User: The target is the DUF3244 domain-containing protein from Bacteroides thetaiotaomicron.

Target sequence: MYPLNLYYEGSTLFIHANIDLENIIIEVKDSFNKTIYLDLTSIQANNEHVFTLENISSGEYIIEIKSGENYIIGCFIL

Starting antibody Fv, with heavy (HC) and light (LC) chains each numbered sequentially: VH: EVQLVESGGGLVQPGGSLRLSCAASGFTLNDYIMHWVRQAPGKGLEWVASIIPVYGETYYADSVKGRFTISADTSKNTAYLQMNSLRAEDTAVYYCARAVNRLNRYVLDYWGQGTLVTVSS VL: DIQMTQSPSSLSASVGDRVTITCRASQSIENHLAWYQQKPGKAPKLLIYSATSLESGVPSRFSGSRSGTDFTLTISSLQPEDFATYYCQQIDYDLSGTFGQGTKVEIK

Modelled complex:
């Protein structure tokens, strides 16, 4: 079982926890590798963490999620 | 009740060292991002360093990089600032502060009372 | 690098006056600006986050506004306990933060 599922709609990102996720770092970077979102949060199993990136340009973005020793990278285009 | 108590300040000669402590109560240090901010006498606020204690990730202002080290001991719920090679311009009240996410940005919602560091011959 | 220019550096006003303090960002920071109050001998206290949102427990006479890169802190009716220095802060996602130089408010 994957510890989480990541998806997005427009500039809104959804992180679904399949297990309890304690103290995860969520970081979004632009195409210049600049951090445009950073959050330290916890998500209970079967819940979602939802956030919207505001006032950002069209382009490629990378989301990085650190969860204990796990490290997940996604790429998305706005 | 959230509280932050700084200690370890004092008088030190240039080139000396001090270790500041920030004892936290009312919250778990691993759940937050912690900052050190300083204020020289009669001057404004200057960010010094930040830590994400749960991962040990650290960030420093250019003015202190290589001389200061921020750390945390989660078993003691305490953050630290090790200050080496101190200079007169490091003279300031040093505050620790807790960062919290407000509408997708971190702000400093709780501050300690500060501890004075004086670097003088 | 984003610079925050705060004005005025100081002002004197009477109890009951409407006071405004401005902070200008050198480039767009959207609404990502906080205001802090610091009384003499005390640590700063968060007043306003996200340019306009009042922190819990802060009196309603404090308000924040934004017009482009200009941000304003307003005290609608100055009280004696509002004697303090006020700082704006731009907060970057890399956890660095840039403070304005401060505005000292003196009660006449």
């Amino acid at each position: 079982m994957y510890p989480l599922n990541l998806y997005y709609e427009g500039s809104t990102l959804f992180i679904h926890a399949n297990i309890d996720l304690e103290n995860i770092i969520i970081e979004v970077k632009d195409s210049f590798n600049k951090t445009i979102y950073l959050d330290l949060t916890s998500i209970q199993a079967n819940n979602e963490h939802v956030f919207t990136l505001e006032n950002i340009s069209s382009g490629e973005y990378i989301i990085e999620i650190k969860s204990g020793e796990n490290y997940i990278i996604g790429c998305f285009i706005l | 009740e959230v509280q932050l108590v700084e200690s370890g300040g004092g008088l030190v000669q240039p080139g000396g060292s001090l270790r500041l402590s920030c004892a936290a109560s009312g919250f778990t240090l691993n759940d937050y991002i912690m900052h050190w901010v300083r204020q020289a006498p009669g001057k404004g606020l200057e960010w010094v360093a930040s830590i994400i204690p749960v991962y040990g990730e650290t960030y420093y202002a250019d003015s202190v990089k290589g001389r200061f080290t921020i750390s945390a001991d989660t078993s003691k719920n305490t953050a630290y600032l090790q200050m080496n090679s101190l200079r007169a311009e490091d003279t300031a009240v040093y505050y620790c502060a807790r960062a919290v996410n407000r509408l997708n940005r971190y702000v400093l919602d709780y501050w300690g009372q500060g501890t004075l560091v004086t670097v003088s011959s | 690098d984003i610079q925050m220019t705060q004005s005025p550096s100081s002002l004197s006003a009477s109890v009951g006056d409407r006071v405004t303090i401005t902070c200008r960002a050198s480039q767009s920071i959207e609404n990502h600006l906080a205001w802090y109050q610091q009384k003499p001998g005390k640590a700063p206290k968060l007043l306003i986050y996200s340019a306009t949102s009042l922190e819990s427990g802060v009196p309603s006479r404090f308000s924040g506004s934004r017009s482009g890169t200009d941000f304003t802190l307003t005290i609608s009716s100055l009280q004696p306990e509002d004697f303090a220095t006020y700082y704006c802060q731009q907060i970057d996602y890399d956890l660095s933060g840039t403070f304005g130089q401060g505005t000292k408010v003196e009660i006449k």

Advisor: Every structure and binding effect here is a computational prediction, not a measurement.

User: What does HC p.Ile52Val do?

Advisor: HC Ile52, in CDR-H2, rests against target Ile25 and Leu40. The mutant underperforms in silico, so the starting sequence remains the working design. Valine keeps Ile25 but loses Leu40, probably because it is a carbon shorter. HC Tyr55 also stops packing against target Gly68.

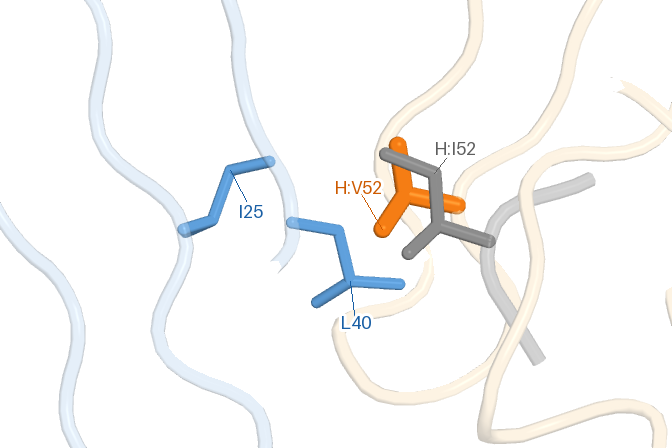
HC p.Ile52Val beside target Ile25 and Leu40, with the old side chain gray, the new one orange and target residues blue. These views use one predicted model apiece and draw its polar contacts as dashes; some don't hold up in repeat predictions, and the text doesn't count them.

User: And HC p.Tyr55Lys?

Advisor: This CDR-H2 tyrosine hydrogen-bonds to the target backbone at Asn23, Lys66 and Gly68, and lies against Ile25, Lys66 and Gly68. Lysine is predicted to be severely damaging. No reliable binding arrangement emerges, plausibly because a flexible, charged chain cannot replace both the ring and its hydroxyl.

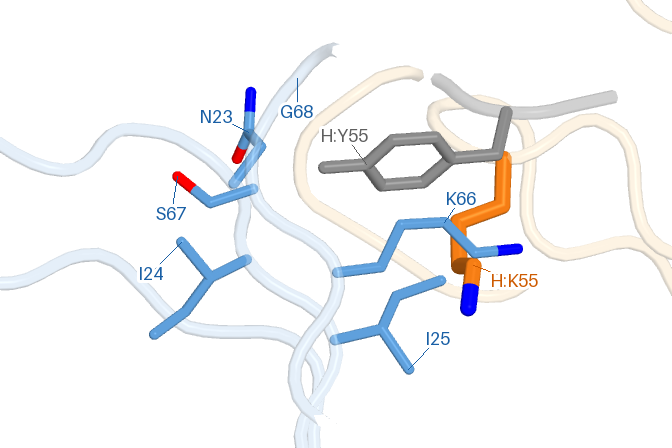
HC p.Tyr55Lys superimposed on the earlier pose, near target Asn23, Ile25, Lys66 and Gly68.

User: What about HC p.Val54Trp + HC p.Tyr55Glu + LC p.Tyr93Met?

Advisor: HC Val54 touches target Asn23, next to the HC Tyr55 network, while LC Tyr93 in CDR-L3 covers target Thr35 through Leu38. This mutant underperforms badly in silico and cannot be placed with confidence. Removing two aromatic contacts may be responsible, but the mutations' effects cannot be separated.

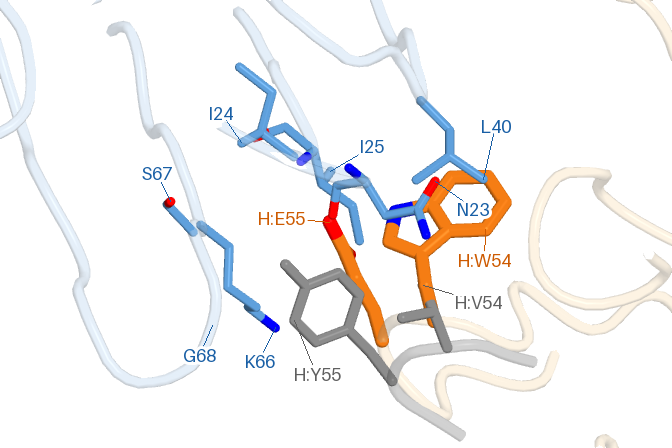
HC p.Val54Trp + HC p.Tyr55Glu overlaid on the earlier pose, with target Asn23, Ile25, Leu40 and Lys66.

User: How does HC p.Leu103Asp + HC p.Tyr106Trp + LC p.Tyr93Phe fare?

Advisor: In CDR-H3, HC Leu103 has no stable contact, whereas HC Tyr106 leans on target Asp39 and hydrogen-bonds to it and to the Leu40 backbone. LC Tyr93 covers target Thr35 through Leu38. The combination outperforms the start in silico and becomes the working design.

HC Trp106 still leans on target Asp39 but now bonds to the Leu38 backbone. LC Phe93 retains target Ile36 through Leu38, HC Asp103 finds no lasting partner, and HC Arg105 gains a salt bridge to target Glu54. That bridge and a better aromatic fit along the strand may contribute, though no single mutation can be credited.

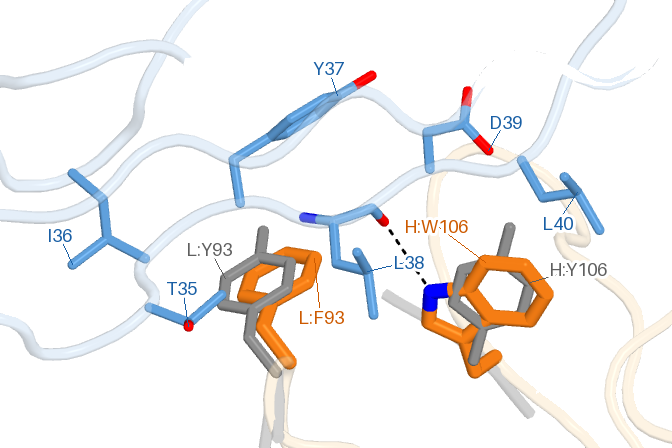
HC p.Tyr106Trp + LC p.Tyr93Phe along target Thr35 through Leu40.

User: What happens with HC p.Tyr32Asp + HC p.Tyr55Pro + LC p.Glu30Lys?

Advisor: HC Tyr32 in CDR-H1 grazes target Leu40, and HC Tyr55 makes its backbone bonds. LC Glu30 in CDR-L1 contacts and hydrogen-bonds to target Asn55, close to the similarly charged Glu54. The set is predicted to be highly damaging, leaving no trustworthy complex to inspect. Proline lacks tyrosine's bonding group and could distort the loop, but the other mutations may share the blame.

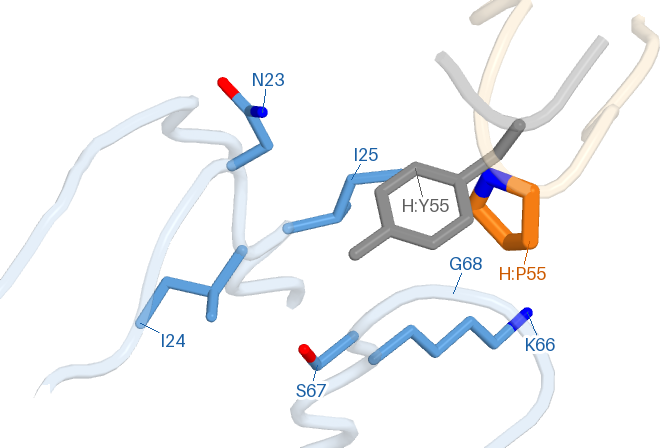
HC p.Tyr55Pro with target Asn23, Ile25, Lys66 and Gly68.

User: And HC p.Asn30Ser?

Advisor: HC Asn30, in CDR-H1, only brushes target Asn23 and Leu40. Serine is predicted to be tolerated, with essentially no change, and is not adopted. It brushes the same residues, suggesting that the amide adds little.

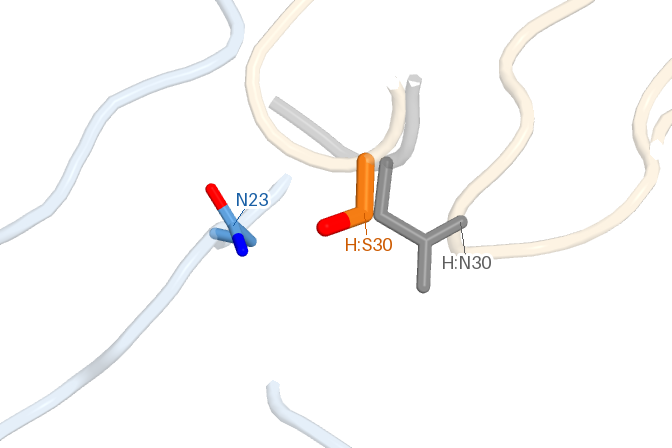
HC p.Asn30Ser near target Asn23.

User: What does HC p.Tyr55Lys do in the current working design?

Advisor: The tyrosine still bonds to the target backbone and lies against Ile25, Lys66 and Gly68. Once again, the mutant strongly underperforms in silico. This time lysine is modelled against target Ile25 and Lys66, with a salt bridge to Glu27. However, the backbone bonds vanish, its positive charge sits near target Lys66, and HC Glu57 loses its bridge to that residue. The new ion pair apparently cannot repay those losses.

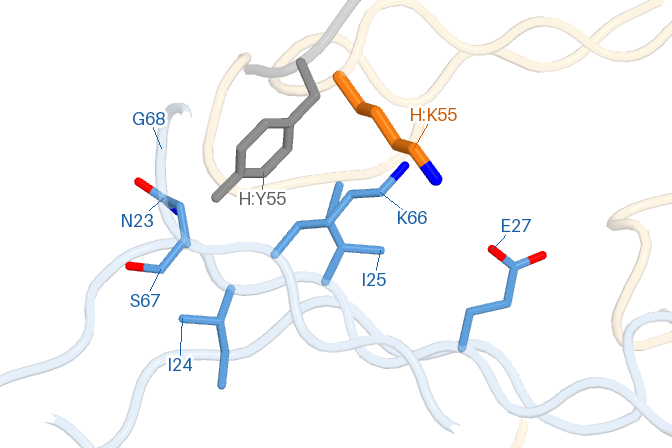
HC p.Tyr55Lys among target Ile25, Glu27, Lys66 and Gly68.

User: How about HC p.Tyr59His?

Advisor: HC Tyr59 in CDR-H2 has no persistent target contact. The mutation is predicted to be neutral, and the working design keeps tyrosine. Histidine does not engage the target either, which probably explains the indifference.

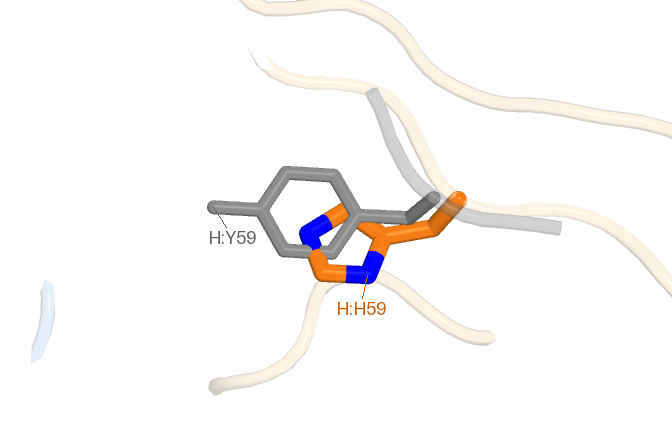
HC p.Tyr59His, with no target residue close enough to draw.

User: And HC p.Asn30His?

Advisor: The asparagine lightly touches target Asn23 and Leu40. Histidine underperforms in silico, retaining only a faint contact with Asn23. Since serine is tolerated, the bulkier ring may fit poorly, although such marginal contacts hardly explain the result.

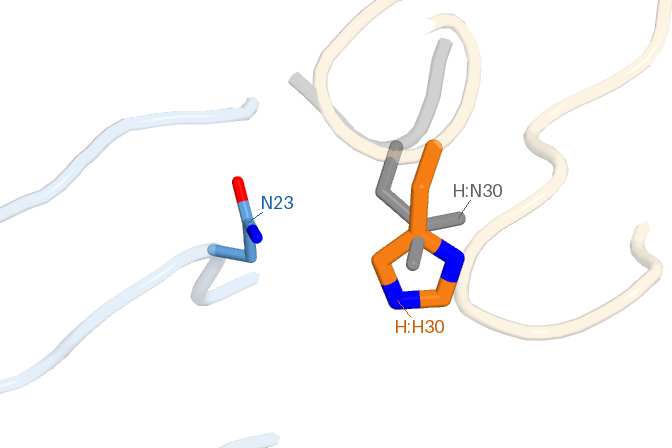
HC p.Asn30His beside target Asn23.

User: What is the effect of HC p.Asn101Ala?

Advisor: HC Asn101, in CDR-H3, hydrogen-bonds to target Asp39. Alanine is predicted to be very damaging. Its methyl group scarcely reaches Asp39 and cannot donate a hydrogen bond, the likely cause. Elsewhere, HC Trp106 gains packing against target Leu40, while LC Phe93 loses target Leu38.

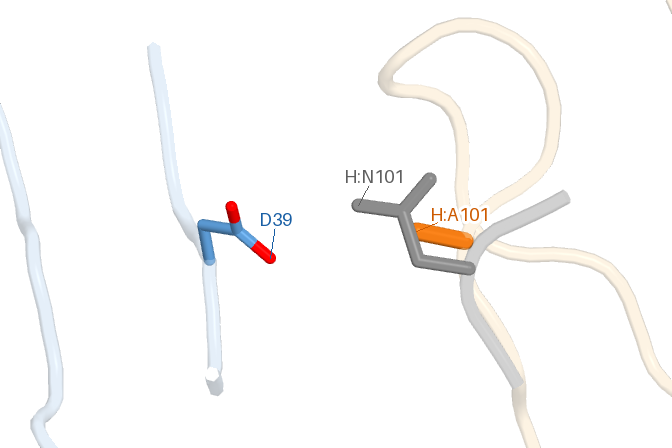
HC p.Asn101Ala opposite target Asp39.

User: What about HC p.Asp31His?

Advisor: HC Asp31 in CDR-H1 hydrogen-bonds to target Asn23 while sitting near the negative Glu22. In silico, the mutant underperforms by a wide margin, and its placement is uncertain. Histidine removes the like-charge pairing, so perhaps its ring is too large to preserve the local fit.

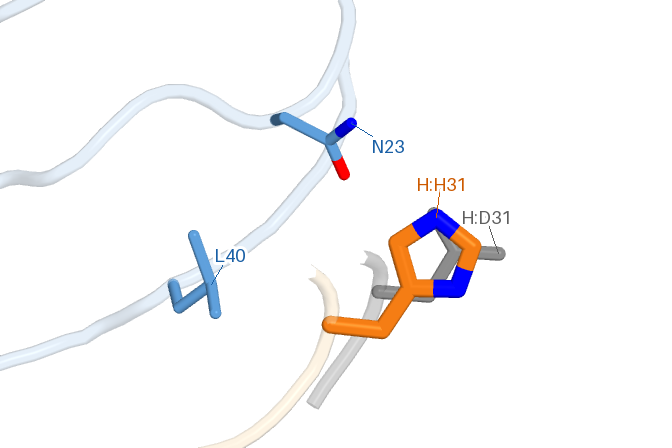
HC p.Asp31His with target Asn23 and Leu40.

User: And HC p.Asn101Asp?

Advisor: The asparagine supplies the hydrogen bond to target Asp39. Aspartate is predicted to be damaging. Despite its similar shape, it loses the bond and places a negative charge beside another. Together with the alanine result, this suggests a need for a hydrogen-bond donor.

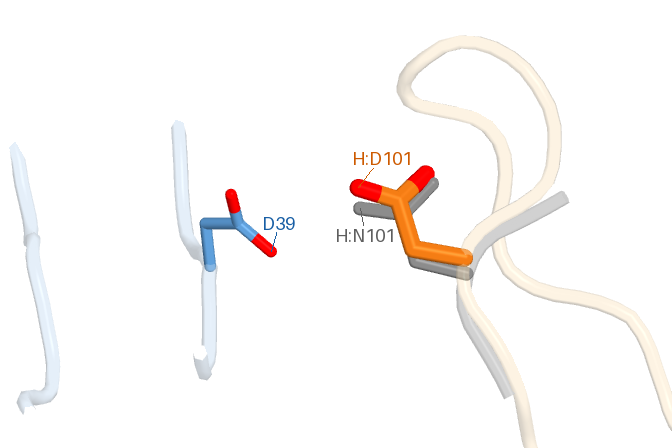
HC p.Asn101Asp facing target Asp39.

User: How does HC p.Asp31Gly + HC p.Tyr55Glu + HC p.Asn101Thr do?

Advisor: The original residues hydrogen-bond, respectively, to target Asn23, the target backbone and target Asp39. This mutant underperforms in silico, and all those bonds disappear. HC Gly31 just skims target Asn23 and Leu40, as HC Thr101 does Asp39. HC Glu55 still lies against target Ile25 and Lys66, and HC Val54 picks up Ile25, but packing seems insufficient to replace the polar contacts.

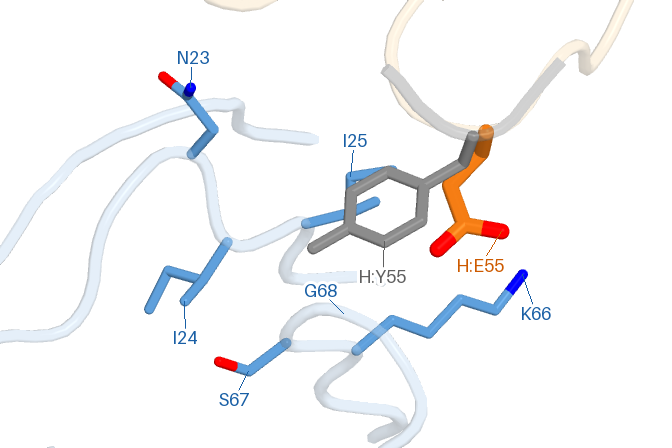
HC p.Tyr55Glu near target Asn23, Ile25, Lys66 and Gly68.

User: What about HC p.Asn30Ser + HC p.Asp31Ser + LC p.Glu30Ile?

Advisor: HC Asn30 grazes target Asn23 and Leu40. HC Asp31 bonds to target Asn23 near Glu22, and LC Glu30 bonds to target Asn55 near Glu54. The combination is predicted to be advantageous and becomes the working design.

HC Ser30 keeps the light contacts, HC Ser31 preserves the bond to target Asn23, and LC Ile30 rests on target Asn55 without bonding to it. Relief of repulsion from both target glutamates is a plausible reason. HC p.Asn30Ser is neutral alone, which points toward the other mutations without distinguishing between them.

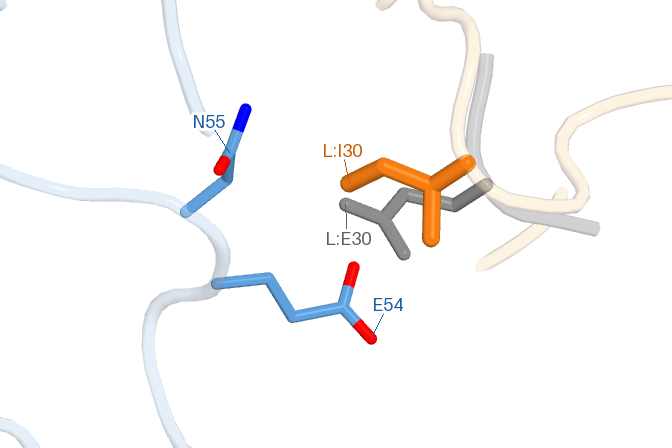
LC p.Glu30Ile beside target Glu54 and Asn55.

User: And HC p.Tyr55Gly + LC p.Phe93Ile + LC p.Leu95Arg?

Advisor: HC Tyr55 makes its backbone bonds and touches target Ile25 and Lys66. In CDR-L3, LC Phe93 spans target Thr35 through Leu38, and LC Leu95 meets Leu38. Against the working design, the mutant underperforms in silico.

HC Gly55 hardly reaches target Ile25, LC Ile93 loses target Tyr37, and LC Arg95 has no steady partner. The contacts from HC Ser31, HC Arg105 and LC Ile30 to target Asn23, Glu54 and Asn55 also go. New HC contacts with target Ile25, Leu38 and Leu40 apparently fail to compensate.

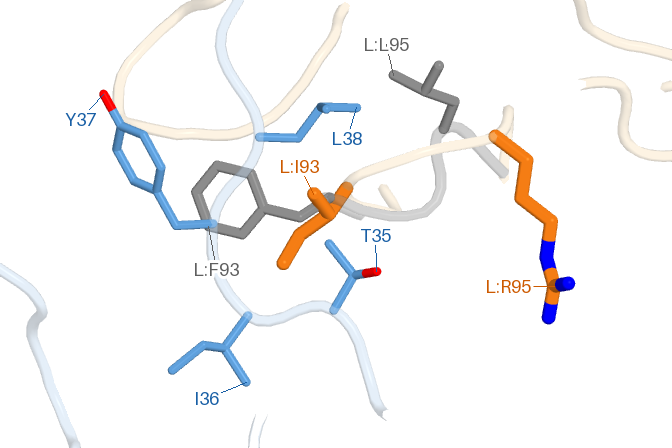
LC p.Phe93Ile + LC p.Leu95Arg along target Thr35 through Leu38.

User: What happens with HC p.Val54Thr + LC p.His32Arg + LC p.Leu95Ile?

Advisor: HC Val54 sits against target Asn23, LC His32 in CDR-L1 brushes target Glu54, and LC Leu95 touches target Leu38. Together, the mutations are predicted to be severely damaging. No dependable complex results, so contacts cannot explain why. Added polarity, a longer charged side chain and altered branching are all candidates.

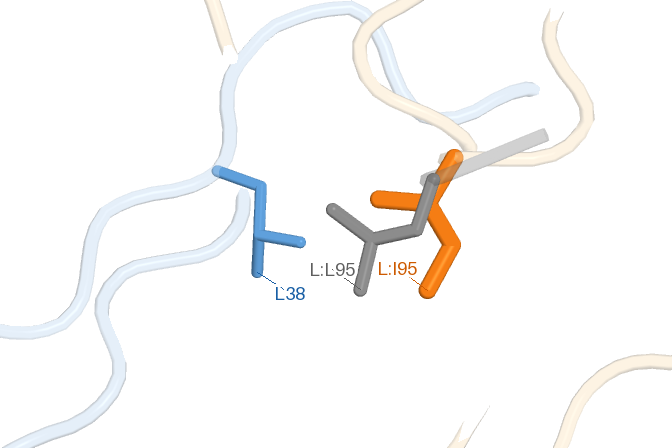
LC p.Leu95Ile next to target Leu38.

User: How about LC p.Gly97Ser?

Advisor: LC Gly97, in CDR-L3, makes no stable target contact. The mutant outperforms in silico and takes over as the working design. Serine has no steady contact either, but HC Tyr55 regains packing against target Gly68, and HC Trp106 adds packing against target Leu38. The effect looks indirect: serine may restrict a loop that glycine leaves flexible.

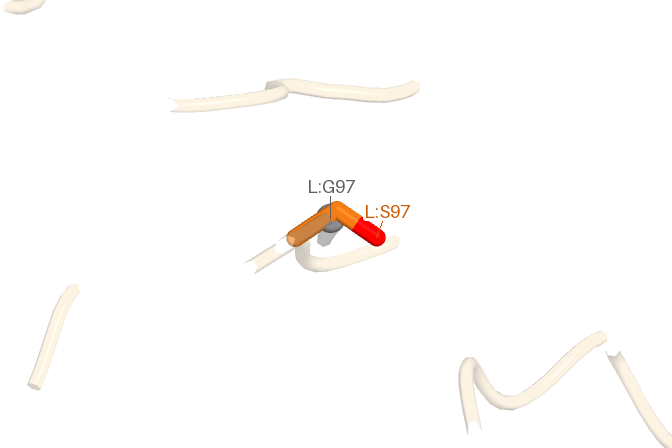
LC p.Gly97Ser, with no target residue near enough to show.

User: Which design is best overall?

Advisor: It carries HC p.Asn30Ser + HC p.Asp31Ser + HC p.Leu103Asp + HC p.Tyr106Trp + LC p.Glu30Ile + LC p.Tyr93Phe + LC p.Gly97Ser. It far outperforms the start in silico, with moderate confidence in the modelled interface.

Its sequence: VH: EVQLVESGGGLVQPGGSLRLSCAASGFTLSSYIMHWVRQAPGKGLEWVASIIPVYGETYYADSVKGRFTISADTSKNTAYLQMNSLRAEDTAVYYCARAVNRDNRWVLDYWGQGTLVTVSS VL: DIQMTQSPSSLSASVGDRVTITCRASQSIINHLAWYQQKPGKAPKLLIYSATSLESGVPSRFSGSRSGTDFTLTISSLQPEDFATYYCQQIDFDLSSTFGQGTKVEIK

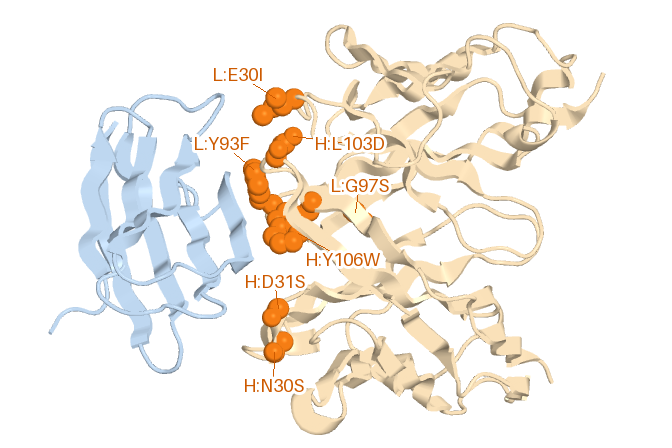
The whole final complex, with the target pale blue, the binder pale orange and side chains that differ from the start as orange spheres.

User: What does this target want from a binder?

Advisor: The predictions favor tyrosine at HC 55, combining backbone hydrogen bonds with packing around target Ile25 and Lys66, and asparagine at HC 101 as a neutral donor to target Asp39. Along target Thr35 through Asp39, they favor aromatic and hydrophobic cover from LC Phe93, LC Leu95 and HC Trp106. Isoleucine is preferred to valine at HC 52, and serine to glycine at LC 97.

They also favor complementary charges: HC Glu57, HC Arg105 and LC Asp92 pair with target Lys66, Glu54 and Lys34, respectively. A small, neutral hydrogen-bonding residue at HC 31 and an uncharged one at LC 30 appear helpful, though the evidence for them is joint.

The predictions argue against replacing HC Tyr55, putting histidine at HC 30 or 31, or placing acidic side chains beside target Asp39, and probably beside Glu22 and Glu54 as well.